The target was a 2Fe-2S ferredoxin-type domain-containing protein from the Nitrospinae/Tectomicrobia group: MATVRIENLGIEYEGETGWNLLECDLLREVDHPHDCGGNCACSTCKVAVILGGENLSPQGEDERDTLDAYGWDPDAFRLACQCVIQGGGEIVIRLPDPE

The starting design was an 86-residue minibinder: SFRRRLKKGASHKQLELIFLSIMDDFYNKYKNMPKKMNIIRKFHKVISRAMRRMMAKGDSSKAAVREMRRHVIMALERMEKMIRNQ

The predicted pose of the binder on its target:
């Protein structure tokens, strides 16, 4: 279990190891954009990881390619659907501001 | 429009073939515009990879095919917007 905080929404919950951040957010009914349904095919589930990135699965080439294609810096952002919780501890993220 | 070309009722494989035809049209149209071609190549790679991933799940239901169609259309519309803004 990891403590997940969504800084810009003021939400905190316990996330299960082996689940990705998008799945965890949707289970908690967080309004997390996901146009491709978590298939690493859009950038709408994009998050900034503020703290605890070591508790998440490493960023893969597919994730980097998708962020780059949509015009986002893959060194500054992650796709929540690709961020699998792998360690216990605190994870702090920011979701995109609502449109 | 992409919605008309990527027909409702098409199979996963048919959608892939139509997508490739659409990409060929973009390559021909923008072959002498390097910045636009870079955008097209990036999206080709990302969309192709996503379609293969969706097809590999083995779900050939009408709902799964509609989801892939929706995604491909949205990605193509975003690509076109980025090309126009270049």
């Amino acid at each position: 279990m990891a403590t997940v905080r969504i800084e810009n929404l003021g939400i905190e919950y316990e996330g299960e190891t082996g689940w990705n951040l998008l799945e965890c957010d949707l289970l908690r009914e967080v309004d997390h954009p996901h146009d491709c349904g978590g298939n690493c095919a859009c950038s709408t589930c994009k998050v900034a990881v503020i703290l605890g990135g070591e508790n998440l699965s490493p960023q893969g080439e597919d994730e980097r390619d998708t962020l780059d294609a949509y015009g986002w810096d893959p060194d500054a952002f992650r796709l929540a659907c690709q961020c699998v919780i792998q360690g216990g501890g605190e994870i702090v993220i920011r979701l995109p501001d609502p449109e | 429009s992409f919605r008309r070309r990527l027909k409702k009722g098409a199979s996963h494989k048919q959608l892939e073939l139509i997508f490739l035809s659409i990409m060929d049209d973009f390559y021909n149209k923008y072959k002498n515009m390097p910045k636009k071609m870079n955008i097209i190549r990036k999206f080709h790679k990302v969309i192709s990879r996503a379609m293969r991933r969706m097809m590999a799940k083995g779900d050939s239901s009408k709902a799964a095919v509609r989801e892939m169609r929706r995604h491909v259309i949205m990605a193509l519309e975003r690509m076109e917007k980025m090309i126009r803004n270049q």

The site combined a loop region of the target, including Asp35, Cys36, Asn39, Cys40 and Ala41, with an acidic helical surface bearing Asp62, Asp65, Thr66, Asp68, Ala69 and Tyr70. Binder helix 2 set Lys42, Lys45, Arg49 and Arg53 against the helical aspartates, while helix 3 reached the loop and Tyr70. All structures and binding effects described here were inferred by computation, and none was measured. Each round modified the best design so far, called the parent sequence.

The first round, Phe43Tyr in binder helix 2, was predicted to impair binding severely. The phenylalanine had rested against target Ala69 and Tyr70, whereas the tyrosine variant could not be placed reliably on the target. The added hydroxyl may have found neither room nor a hydrogen-bonding partner at this largely nonpolar patch.

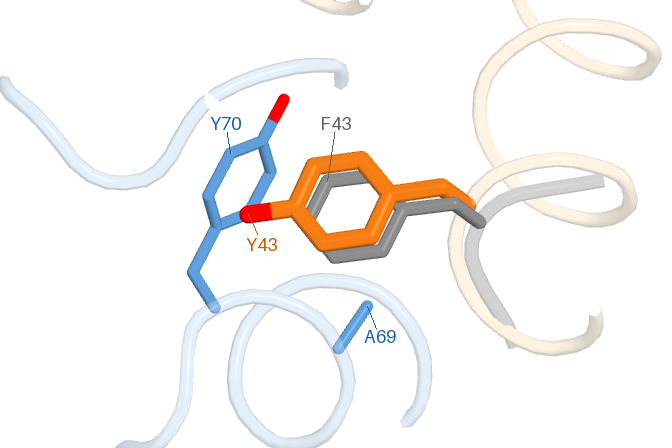
Phe43Tyr is shown with the old side chain in gray, the new one in orange, and target Ala69 and Tyr70 in blue. Here and below, any dashes link polar atoms that lie close in one sampled model; the description keeps to bonds found in a majority of the models.

Arg70Asn, in helix 3, left the prediction essentially unchanged. The arginine had donated a hydrogen bond to the backbone of target Asp35, and the shorter asparagine made no persistent contact. That bond apparently contributed little in this setting, and the starting design remained the parent sequence.

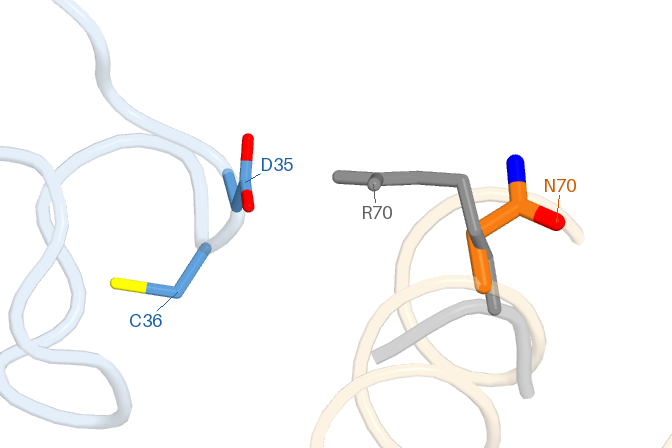
Arg70Asn is shown beside target Asp35 and Cys36.

With His71Gln, also in helix 3, the modelled interface improved. The histidine had lain against target Cys36 and Ala41 and hydrogen-bonded to the Ala41 backbone. Glutamine stayed against Cys36 but bonded to the backbone of that residue and to Asn39, suggesting that a flexible amide matched the loop's polar groups better than a ring did. Elsewhere, binder Arg53 gained a bond to the target Cys40 backbone, while binder Ala50 and Lys57 lost their respective contacts with Ala41 and Asn39. The replacement was carried forward.

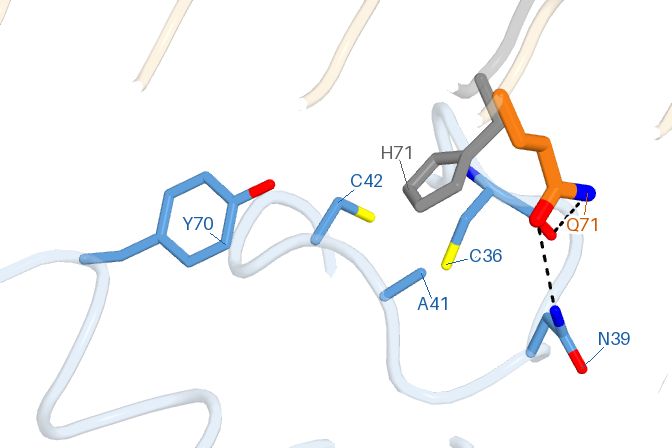
His71Gln is shown among target Cys36, Asn39, Ala41, Cys42 and Tyr70.

Arg49Asn, in helix 2, came out far behind the new parent sequence in the prediction. The arginine had formed salt bridges with target Asp62 and Asp65, and the variant yielded no dependable bound arrangement. Loss of charge and reach may have mattered in this particular background, although there were no new contacts against which to check that idea.

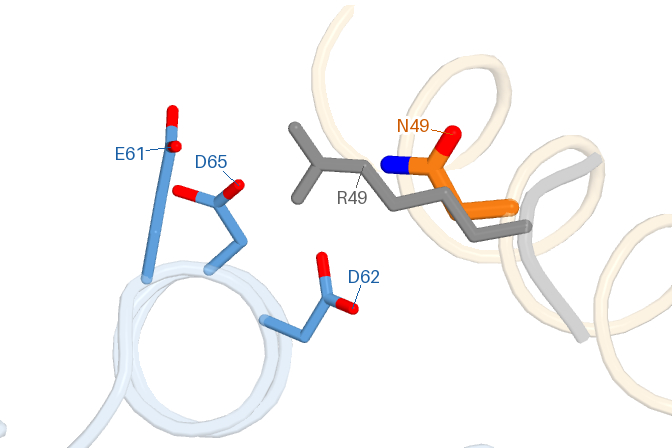
Arg49Asn is shown with target Glu61, Asp62 and Asp65.

One helical turn away, Lys45His underperformed in silico. Histidine still touched target Asp65, but offered a hydrogen bond where lysine had made a salt bridge. Binder Arg49 also lost its salt bridge to Asp65, gaining hydrogen bonds to target Thr66 and the backbones of Cys40 and Asp62. A mostly neutral histidine was probably a poorer partner for the carboxylate, and Lys45 was retained.

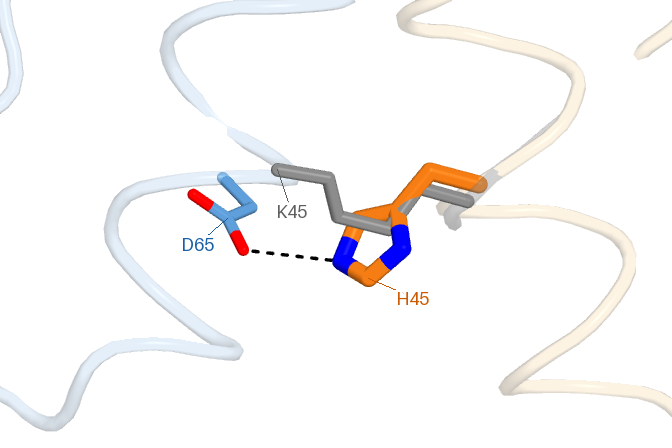
Lys45His is shown next to target Asp65.

Ala75Tyr, in helix 3, made the design much less likely to bind, by the model. The alanine had only grazed target Ala41 and Tyr70, and with tyrosine no convincing complex emerged. The space between those target residues was plausibly too small for an aromatic ring.

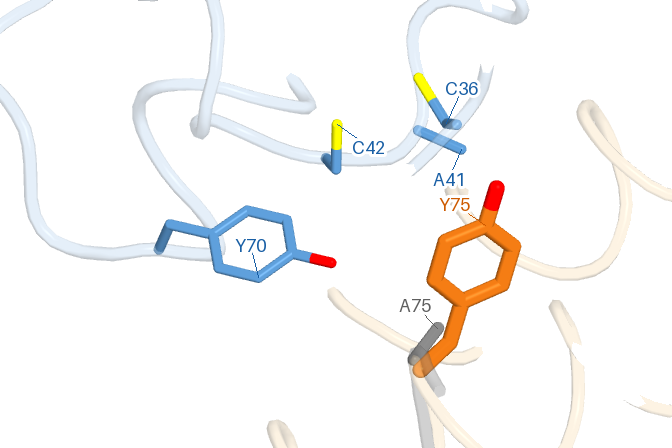
Ala75Tyr is shown with target Cys36, Ala41, Cys42 and Tyr70.

At the same position, Ala75Val was predicted to improve binding. Valine turned the marginal contact with target Ala41 into definite packing, although binder Val46 lost contact with target Asp65. Together with the previous round, this pointed to a small gap that a modest nonpolar side chain could fill. The parent sequence now carried His71Gln/Ala75Val.

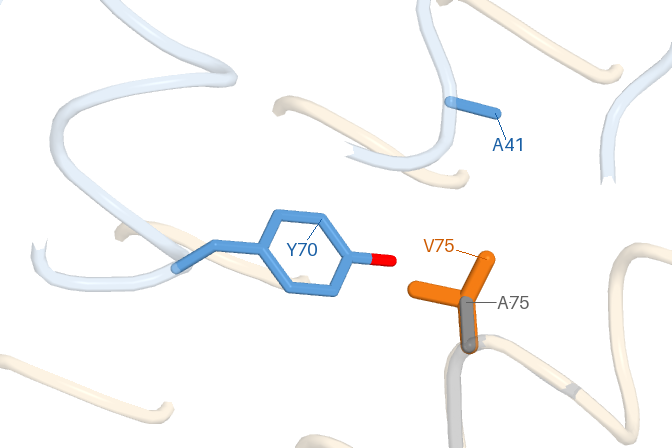
Ala75Val is shown beside target Ala41 and Tyr70.

The next round tested Arg53Ile in helix 2, and the modelled interface deteriorated sharply. Arginine had joined both parts of the site, hydrogen-bonding to target Asn39 and the Asn39 and Cys40 backbones while forming a salt bridge with Asp62. Isoleucine, short and nonpolar, merely brushed Asn39. Binder Ala50 and Gln71 also lost their bonds to Asn39, and binder Arg49 traded its Asp65 salt bridge for hydrogen bonds. The position appeared to need the length and charged tip of arginine.

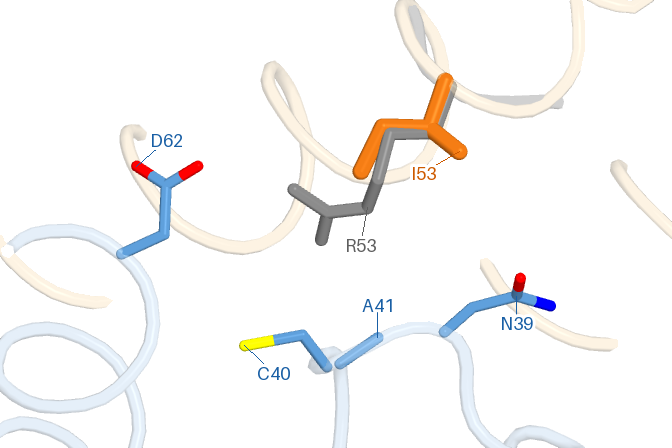
Arg53Ile is shown with target Asn39, Cys40, Ala41 and Asp62.

The double replacement Lys42Ile/Met82Arg came out behind in the prediction. In helix 2, Ile42 touched target Asp65 and Ala69 but could not reproduce the lysine's salt bridge to Asp68. In helix 3, Arg82 bonded to the target Ala69 backbone and gave up the methionine's packing against Tyr70. Binder Lys45 also lost packing against Asp65, and binder Ala50 and Arg53 lost bonds to Asn39. Either replacement could have been responsible, since neither was tested alone.

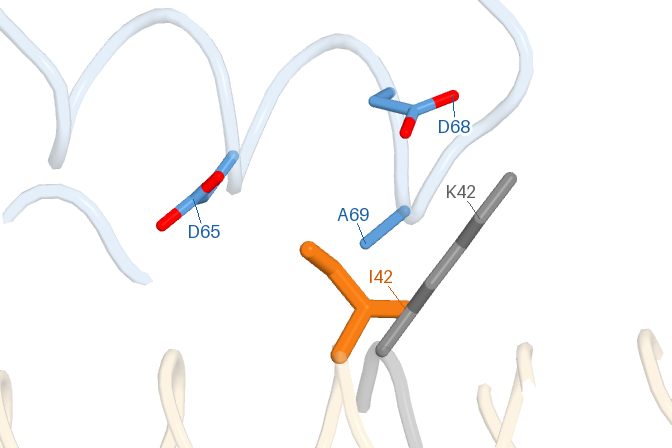
Lys42Ile is shown near target Asp65, Asp68 and Ala69.

Phe43Ser underperformed by a wide margin in silico. Serine kept no lasting contact with the target, leaving Ala69 and Tyr70 without the phenyl ring. Binder Val75 also came away from target Ala41, though binder Met74 gained contact with Cys42. With both a larger and a smaller hydroxyl-bearing residue now disfavored, a closely fitting nonpolar side chain seemed important here.

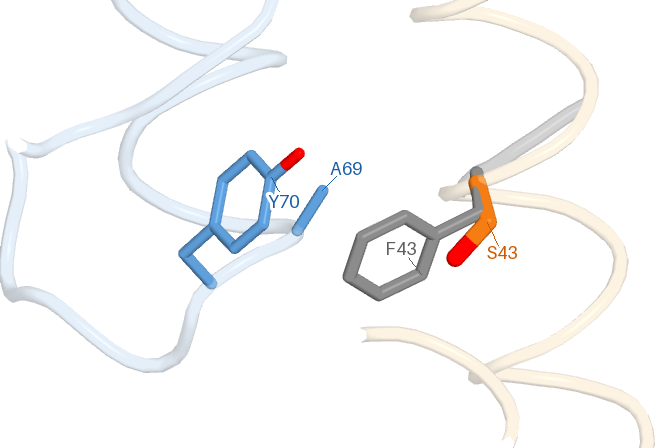
Phe43Ser is shown with target Ala69 and Tyr70.

Arg49Met was predicted to impair binding greatly. The salt bridges to target Asp62 and Asp65 disappeared, and the binder adopted a different placement in which the methionine lay against target Leu26. Methionine preserved much of arginine's length but could donate no side-chain hydrogen bond, so length alone was apparently insufficient opposite these aspartates.

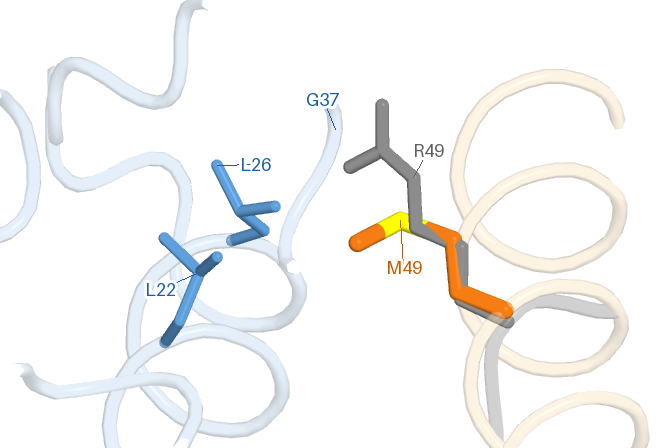
Arg49Met is shown with the previous binder superimposed on the new placement, alongside target Leu22, Leu26 and Gly37.

With Phe43Ile/Gln71Phe, the modelled interface deteriorated substantially. Ile43 still met target Ala69 and Tyr70, and Phe71 lay against Cys36 and Ala41, but the glutamine's hydrogen bonds to the Cys36 backbone and Asn39 were gone. Among other shifts, binder Arg49 again exchanged its Asp65 salt bridge for hydrogen bonds. Unsatisfied polar groups in the loop were a possible cause, as was a poorer fit of isoleucine, and the round could not separate them.

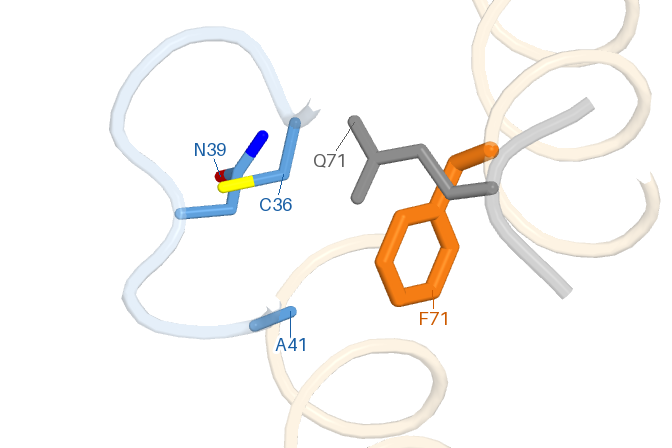
Gln71Phe is shown beside target Cys36, Asn39 and Ala41.

Gln14Glu, in helix 1, left the design far less likely to bind, by the model. Neither side chain engaged the target consistently. At the interface, binder Ala50 and Arg53 lost bonds to target Asn39 as binder Met54 and Lys57 gained contacts with it, and binder Lys45 lost packing against Asp65. These indirect changes did not readily explain so large an effect, although added negative charge might be unfavorable for an acidic site.

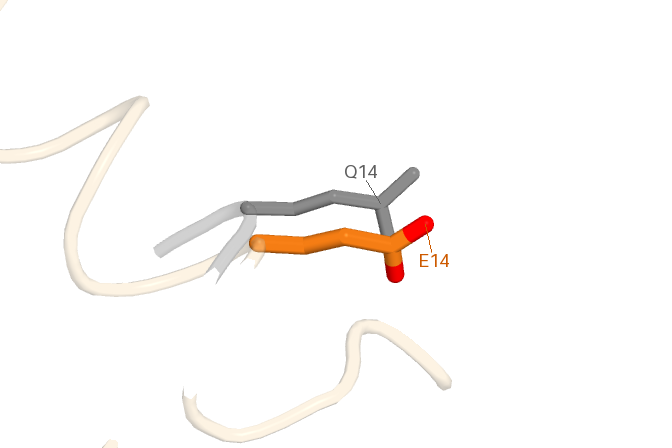
Gln14Glu is shown with no target residue close enough to be drawn.

Arg49Asn/Gln71Asn came out far ahead in the prediction. In place of the arginine's salt bridges, Asn49 hydrogen-bonded to target Asp62 and Asp65. Asn71 kept the packing and backbone bond at target Cys36 but no longer bonded to Asn39. Around them, binder Arg52 gained a salt bridge to Asp62, and binder Arg53 settled against target Cys40 and bonded to target Gln82, while it and binder Ala50 released their bonds to Asn39.

Arg49Asn had fared very poorly alongside Gln71 and Ala75, whereas here it accompanied Asn71 and Val75, so its effect seemed to depend on context. The shorter side chains may have let neighboring arginines engage differently, but neither replacement could be credited alone. Both joined Val75 in the parent sequence.

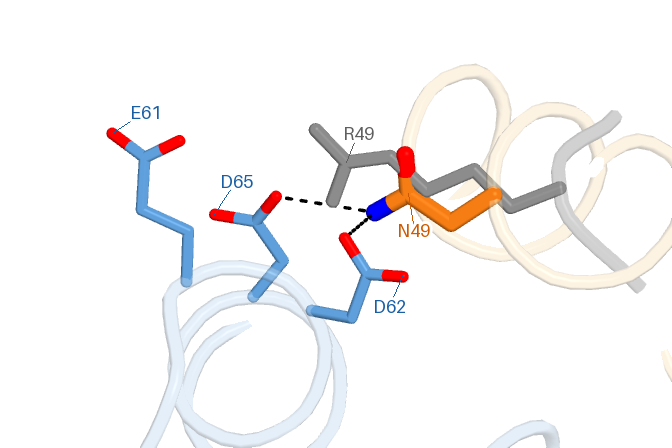
Arg49Asn is shown near target Glu61, Asp62 and Asp65.

Against this parent sequence, Glu67Val in helix 3 underperformed in silico. The glutamate had accepted a hydrogen bond from target Asn39, which valine scarcely reached, and binder Arg70 lost a bond to the target Cys36 backbone. These local polar contacts seemed to outweigh any benefit of removing a negative charge, and Glu67 was kept.

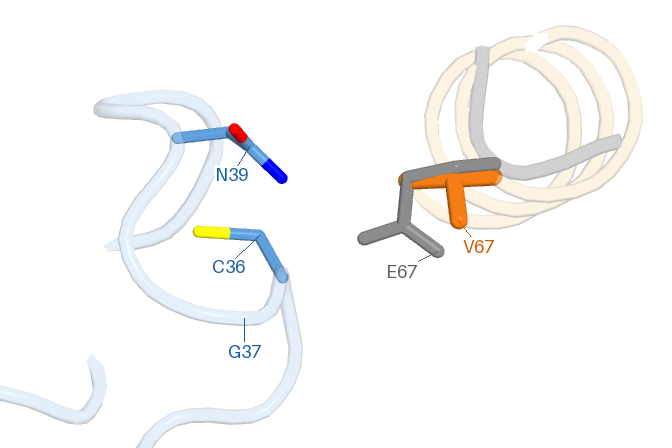
Glu67Val is shown with target Cys36, Gly37 and Asn39.

Met54Leu, in helix 2, came out about level in the prediction. Leucine rested against target Asn39 as methionine had, suggesting that either nonpolar side chain could supply this contact. The replacement was not adopted.

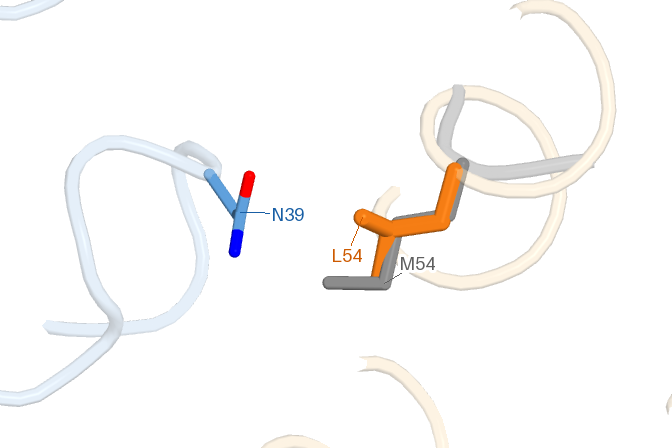
Met54Leu is shown next to target Asn39.

The best design overall carried Arg49Asn/His71Asn/Ala75Val and far outperformed the starting design in silico, with a confidently predicted interface: SFRRRLKKGASHKQLELIFLSIMDDFYNKYKNMPKKMNIIRKFHKVISNAMRRMMAKGDSSKAAVREMRRNVIMVLERMEKMIRNQ

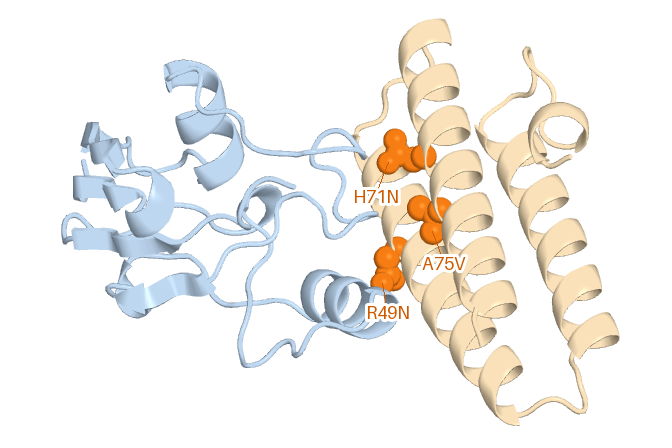
The final complex is shown with the target in pale blue, the binder in pale orange, and side chains that differ from the start as orange spheres.

Taken together, the predictions favored a binder that met the target's acidic surface with positive charges and hydrogen-bond donors. On the binder, that meant Lys45 opposite target Asp65 and, especially, Arg53 spanning Asp62 and the loop, with further salt bridges from Lys42 and Arg52. Position 49 called for a polar partner for Asp62 and Asp65, and asparagine was favored there only in the company of Asn71 and Val75. At the target loop, the preferred binder residues were an amide at position 71, bonded to the Cys36 backbone, and Glu67, bonded to Asn39. The favored nonpolar contacts were closely sized, with Phe43 against target Ala69 and Tyr70 and Val75 against Ala41, while positions 54 and 70 each tolerated the one alternative tested.

The predictions argued against tyrosine or serine at binder position 43, tyrosine at 75, histidine at 45, glutamate at 14, and the nonpolar replacements tried at 49, 53 and 67. Lys42Ile/Met82Arg and Phe43Ile/Gln71Phe were disfavored as pairs.